The target is 8-oxo-dGTP diphosphatase from Verrucomicrobiales.

Target sequence: MINVVCAVIQDDDGRVMACQRSEHQSHAGKWEFPGGKVETGEDPRDALRREIREELGCEIEVGDRLPEVKHDYGDVAICLIPFVCRLGEGAEPVPHEHAAVRWLEEGDFPSLDWAEADIPIWRHWIGGQ

Starting nanobody, numbered sequentially along the chain: QVQLVESGGGLVQAGGSLRLSCAASGFTLSDYVTRWYRQAPGKEREWVAAIIRIRGRTYYADSVKGRFTISRDNAKNTVYLQMNSLKPEDTAVYYCNVKVKKNRWEEYDYWGQGTQVTVSA

The predicted pose of the binder on its target:
Amino acid sequence: MINVVCAVIQDDDGRVMACQRSEHQSHAGKWEFPGGKVETGEDPRDALRREIREELGCEIEVGDRLPEVKHDYGDVAICLIPFVCRLGEGAEPVPHEHAAVRWLEEGDFPSLDWAEADIPIWRHWIGGQ
Amino acid sequence: QVQLVESGGGLVQAGGSLRLSCAASGFTLSDYVTRWYRQAPGKEREWVAAIIRIRGRTYYADSVKGRFTISRDNAKNTVYLQMNSLKPEDTAVYYCNVKVKKNRWEEYDYWGQGTQVTVSA
């Protein structure tokens, strides 16, 4: 089981950032919450800050943990651990790894082609949590 | 074939400066996050600095902030680590690293062979 952290980044208007996988990534074109693998001995929140710096070039404030999602891809199983986040002061996110970034309103979530592991996360989010 | 080659290490007195180079072949460094790590004898490898892909934003470990500067020369496909105000605690083998991510959990690390930095008291 691989621990993966991801960021549900909310702006001041309540929109949430989603990132599209690039042609160089597995399941290219799918949408996901940005994040990455927790390294051995690394605190999950520090891992998330590190991954967002690398993927988006910005700082985040990491808040509450959301319910984790376990997903089995057959040859690997992951535990996807989401955190509510806000952009840090003066952050200007730029997709370094992803093909696109989009800020979503509540009605937008079902319209995107999400990675399977991320679907329970946004459903929980819009379901009033 | 991907290769990373570090150079510029050596022996220097405390308070001195060195500039490390990491030259890449087989891929374009500006397409990836490039990092410097270091490992002192008997200690774990520790992260030192990173320069990210677009716009070249830089990040540093607290222990080196204000003393070390990472930079990238895209024309030479080379990343540098300028190390100023060196301390004996900076003595280590310094490694250049590039991480290629396929997804949020599948990643490949490329490492150079390392270059020795020794700071005498």

All structures and outcomes here are a model's predictions, and none has been measured.

## Design 1: position 57

Q: What does R to Q at position 57, in the binder's CDR2 loop, do?

A: It makes the design more likely to bind, by the model. Like arginine, glutamine rests against target G57 and hydrogen bonds to its backbone, so this contact seems not to need a positive charge. Binder K99 also gains a salt bridge to target E39, though the cause of the improvement is unclear. This becomes the running best.

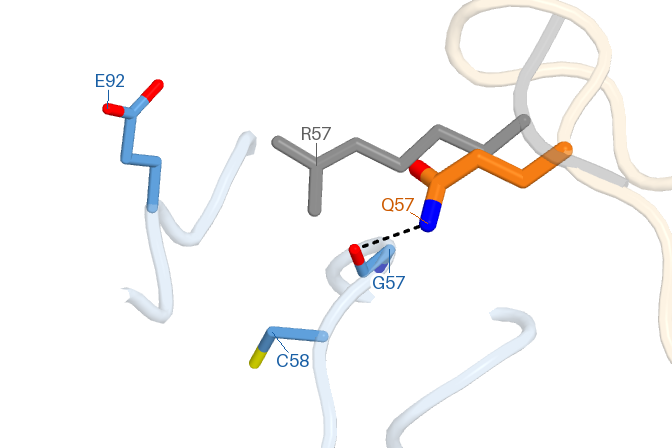
R to Q at position 57 near target G57, C58 and E92, with the old side chain gray, the new one orange and target residues blue. Each close-up shows one of several predicted models, with close polar atoms joined by dashes; the text follows the consensus of the predictions, so the two can differ.

## Design 2: position 33

Q: How does V to T at position 33, in CDR1, compare with the running best?

A: The model rates it less likely to bind. Valine packs against E54 on a target helix, while the similarly sized but more polar threonine only grazes it. Binder I54 also loses target V94 and H96, and its neighbors' new contacts there apparently do not compensate. Valine stays.

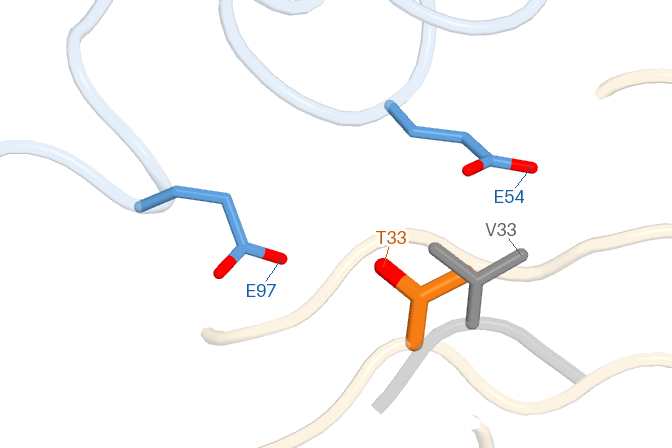
V to T at position 33, with target E54 and E97.

## Design 3: position 35

Q: What follows from R to H at position 35, also in CDR1?

A: Binding becomes far less likely, by the model. Arginine forms salt bridges with target E39 and E54. Histidine is shorter and mostly uncharged, so it probably cannot replace them, although the model finds no reliable placement from which to read new contacts. Arginine is kept.

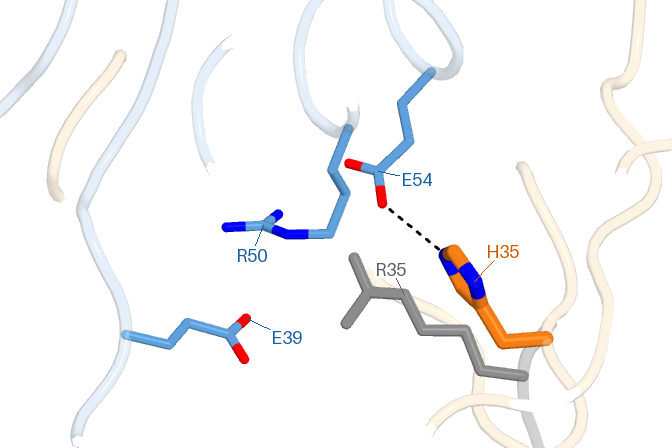
R to H at position 35, with target E39, R50 and E54.

## Design 4: positions 103 and 105

Q: What about N to S at position 103 with W to F at position 105, both in CDR3?

A: The predicted chance of binding hardly moves. Serine gives up asparagine's hydrogen bond to target S26, but binder E106 makes one instead. Phenylalanine loses tryptophan's contact with target I2 yet still covers the hydrophobic patch of Y73, V76 and I78, suggesting that a smaller ring suffices. Neither substitution is adopted.

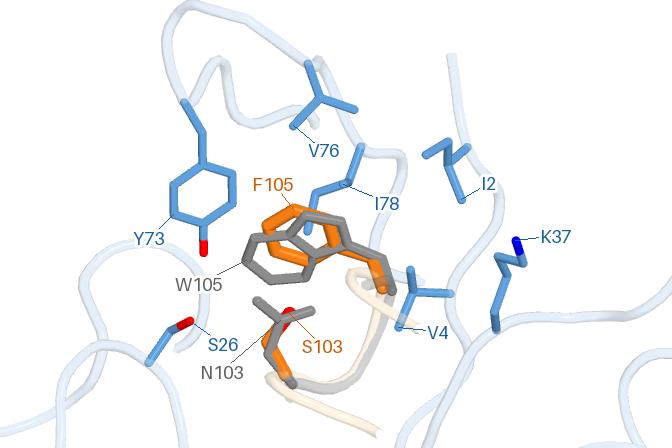
W to F at position 105 and N to S at position 103, with target residues including I2, S26, Y73, V76 and I78.

## Design 5: position 52

Q: How does I to V at position 52, in CDR2, fare?

A: This design is less likely to bind, by the model. Isoleucine packs against target E54, whereas valine, a carbon shorter, touches target H96 instead. In this pose that appears to be a poor trade, even with new contacts from binder I54 and R55. The running best is unchanged.

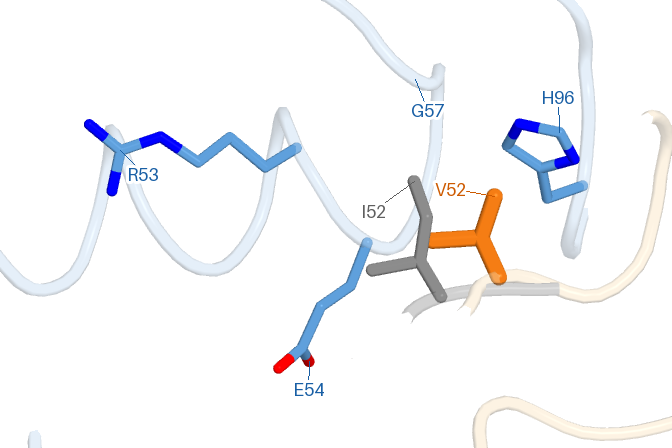
I to V at position 52, with target R53, E54, G57 and H96.

## Design 6: positions 33 and 59

Q: What happens with V to D at position 33 and Y to D at position 59, in CDR1 and CDR2?

A: The model makes binding less likely. Valine packs on target E54 and tyrosine on target R53, but neither aspartate holds a contact. Binder R35 also loses its salt bridge to target E54. Added negative charge may sit badly near the target's glutamates, though the two effects cannot be separated. Both substitutions are dropped.

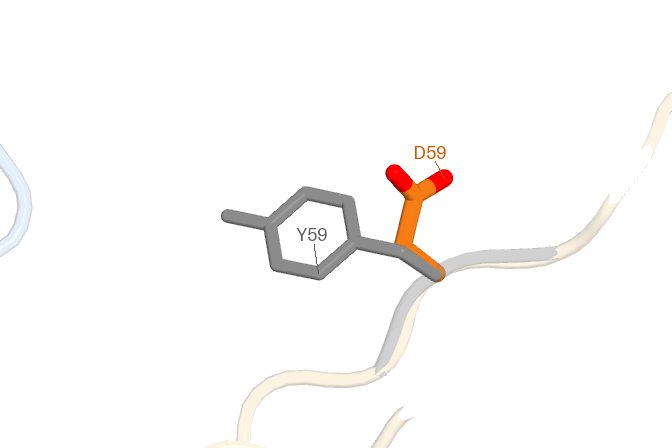
Y to D at position 59, with the old binder laid onto the new pose and no target residue close enough to draw.

## Design 7: positions 31 and 105

Q: What comes of D to S at position 31, in CDR1, with W to Y at position 105?

A: By the model, it is about as likely to bind as the running best. Binder position 31 makes no lasting contact with either side chain. Tyrosine at 105 behaves as phenylalanine did, releasing target I2 while keeping Y73, V76 and I78. The pair is not carried forward.

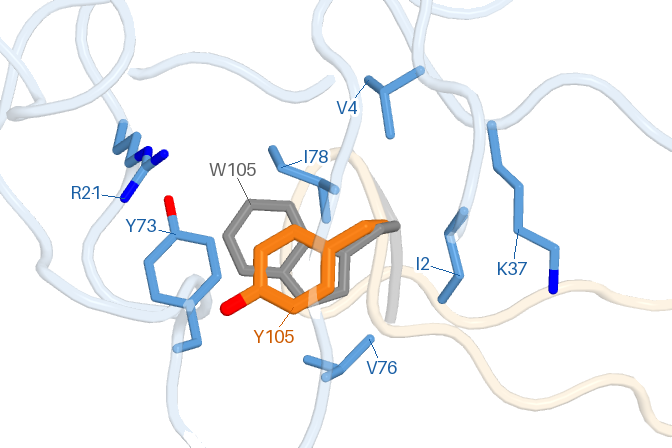
W to Y at position 105, with target residues including I2, Y73, V76 and I78.

## Design 8: positions 57 and 105

Q: And Q to L at position 57 with W to Y at position 105?

A: Binding is predicted to be about equally likely. Leucine still packs on target G57 but cannot make glutamine's hydrogen bond, which therefore looks dispensable. Tyrosine again covers target Y73, V76 and I78. The running best stands.

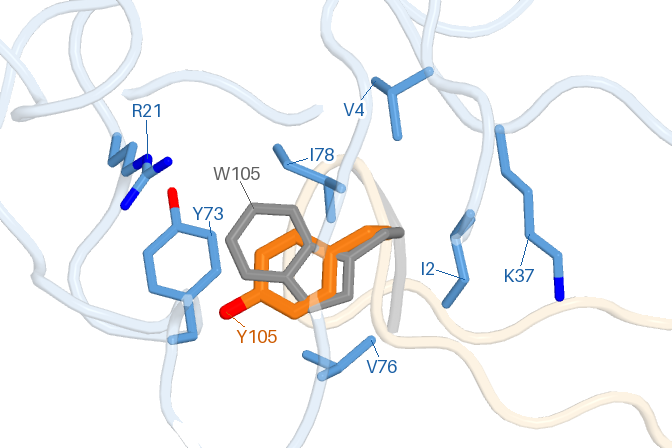
W to Y at position 105, beside target residues including V4, Y73, V76 and I78.

## Design 9: position 103

Q: What does N to S at position 103 do alone?

A: It leaves the modelled likelihood of binding about the same. The shorter side chain loses its hydrogen bond to target S26, and binder E106 again supplies one, which may offset the loss. Asparagine remains.

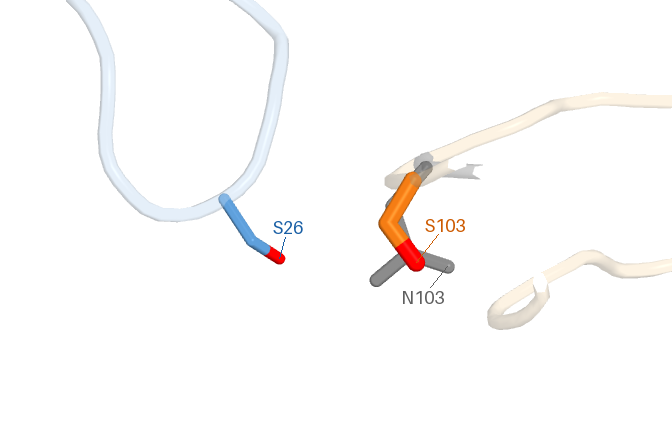
N to S at position 103, with target S26.

## Design 10: positions 52, 59 and 105

Q: What results from combining I to V at position 52, Y to T at position 59 and W to F at position 105?

A: The design is far more likely to bind, by the model. The pose shifts. Binder V52 trades target E54 for H96, and T59 leaves tyrosine's partner, target R53, to pack on V94 and H96 and hydrogen bond to H96. Binder F105 keeps all of tryptophan's partners, including target I2.

Binder V33 also moves from target E54 to H96 and E97, while binder R35 swaps its salt bridge with E54 for a bond to that residue's backbone. Smaller side chains may let the binder settle around the target's H96 loop. No single substitution can take the credit, and V52 alone was unfavorable. All three enter the running best.

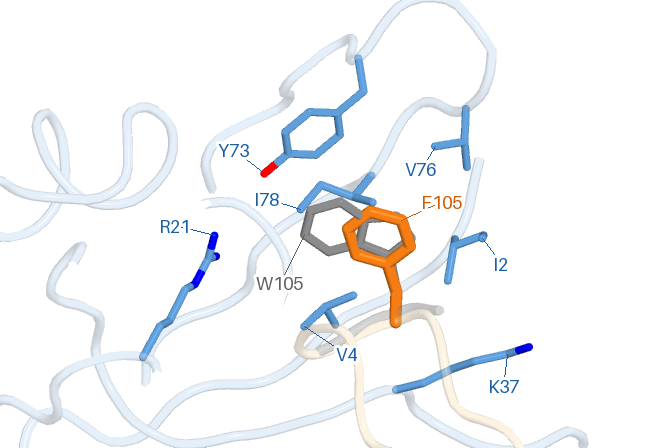
W to F at position 105, with target residues including I2, Y73, V76 and I78.

## Design 11: position 33

Q: How does V to T at position 33 fare in the shifted pose?

A: The model finds it more likely to bind. Valine packs on target H96 and E97, whereas threonine hydrogen bonds to the H96 backbone. Its hydroxyl now has a partner that it lacked in design 2, which plausibly explains the opposite outcomes. T33 joins the running best.

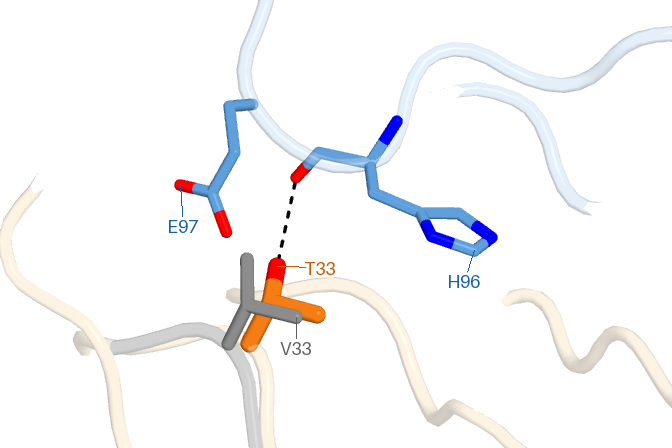
V to T at position 33, with target H96 and E97.

## Design 12: positions 102, 103 and 105

Q: What about K to Y at position 102, N to S at position 103 and F to Y at position 105, all in CDR3?

A: The design is about as likely to bind as before, by the model. Binder residue 102 bonds to target S26 through its backbone, which tyrosine does as readily as lysine. Residue 103 only brushes the target either way, and Y105 covers the same patch as phenylalanine. None is retained.

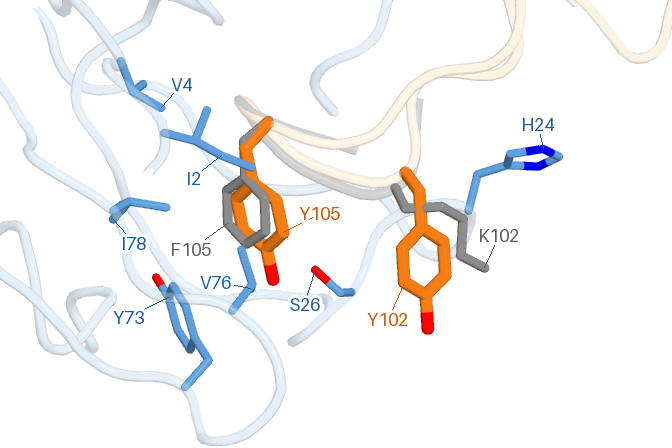
F to Y at position 105 and K to Y at position 102, with target residues including H24, S26, Y73, V76 and I78.

## Design 13: positions 35, 57 and 59

Q: What is the effect of R to T at position 35, Q to M at position 57 and T to S at position 59?

A: Predicted binding is far less likely. Binder T35 loses arginine's salt bridges to target E55 and E97 and its bond to the E54 backbone. The pose moves: binder M57 leaves target V94 for R53, G57, C58 and E59, while binder S59 leaves V94 and H96 for R50 and R53. Binder framework residues Y37 and W47 lose contacts too. Removing R35 is a plausible cause, given design 3, but it is not isolated here. The running best is kept.

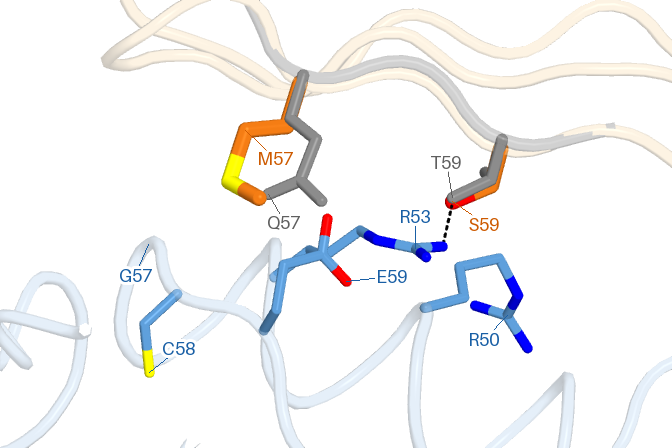
T to S at position 59 and Q to M at position 57, with the old binder laid onto the new pose, near target R50, R53, G57, C58 and E59.

## Design 14: positions 103 and 108

Q: How does N to S at position 103 fare with Y to T at position 108, also in CDR3?

A: Together they make binding more likely, by the model. Asparagine only skims target Q25 and S26, serine has no stable contact, and binder residue 108 has none before or after. The contacts do not explain the gain. Both substitutions are carried forward.

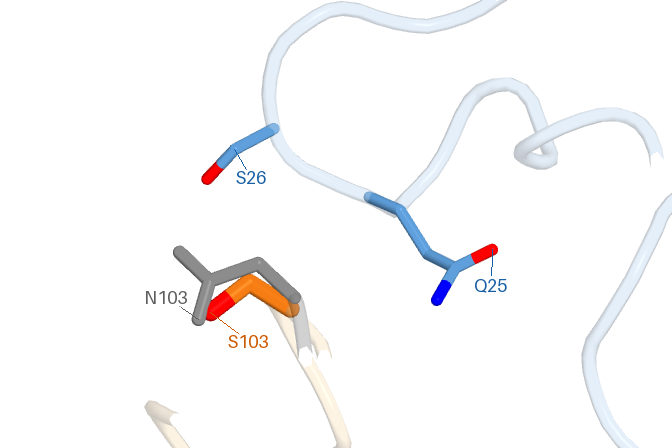
N to S at position 103, with target Q25 and S26.

## Design 15: positions 104 and 105

Q: What do R to F at position 104 and F to Y at position 105 do?

A: They leave the design far less likely to bind, by the model, with no trustworthy pose. Binder R104 forms salt bridges with target E32 and D118 and hydrogen bonds to the F33 backbone, none of which a phenylalanine ring can do. Since Y105 was tolerated in other designs, losing arginine is the likelier cause. Both substitutions are set aside.

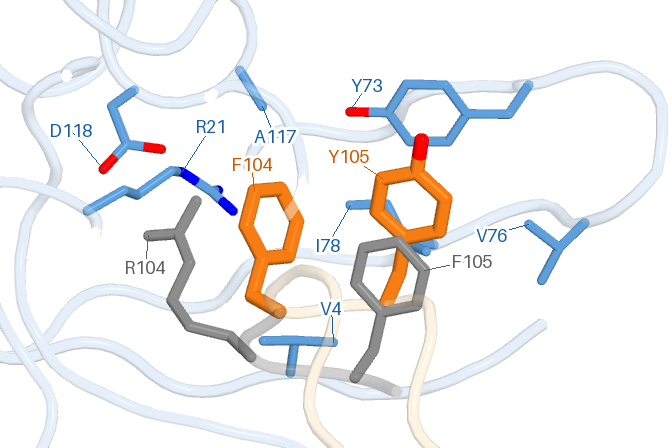
R to F at position 104 and F to Y at position 105, with target residues including R21, Y73, I78 and D118.

## What the predictions favor

The overall best is design 14, which the model rates far more likely to bind than the start, with a confidently predicted interface. It carries T33, V52, Q57, T59, S103, F105 and T108.

Its sequence: QVQLVESGGGLVQAGGSLRLSCAASGFTLSDYTTRWYRQAPGKEREWVAAIVRIRGQTTYADSVKGRFTISRDNAKNTVYLQMNSLKPEDTAVYYCNVKVKKSRFEETDYWGQGTQVTVSA

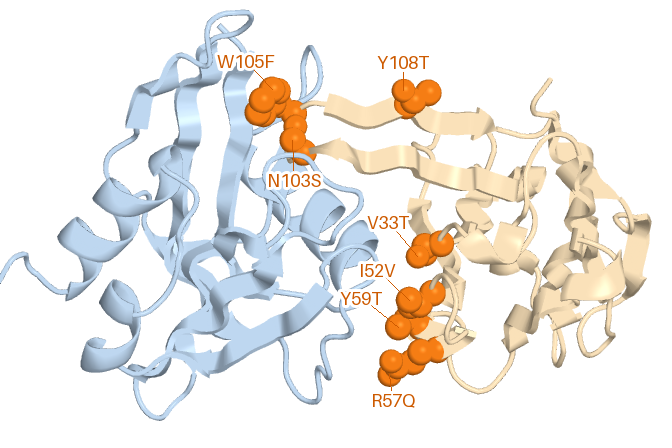
The final complex, with the target pale blue, the binder pale orange and side chains that differ from the start as orange spheres.

The predictions favor long, positive side chains facing the target's acidic residues: binder R104 at E32 and D118, and binder R35 at E55 and E97. Binder K101, never varied, also pairs with target E51 and E55. Position 105 suits an aromatic ring against target I2, Y73, V76 and I78, with W, F and Y all tolerated.

Around target V94 and H96, the model favors compact binder residues: valine at 52, and threonines at 33 and 59 that hydrogen bond to H96. These depend on context, since T33 and V52 were each unfavorable in the earlier pose. Binder positions 31, 102 and 103 appear permissive. The predictions argue against replacing R35 or R104, and against placing aspartates at 33 and 59 together.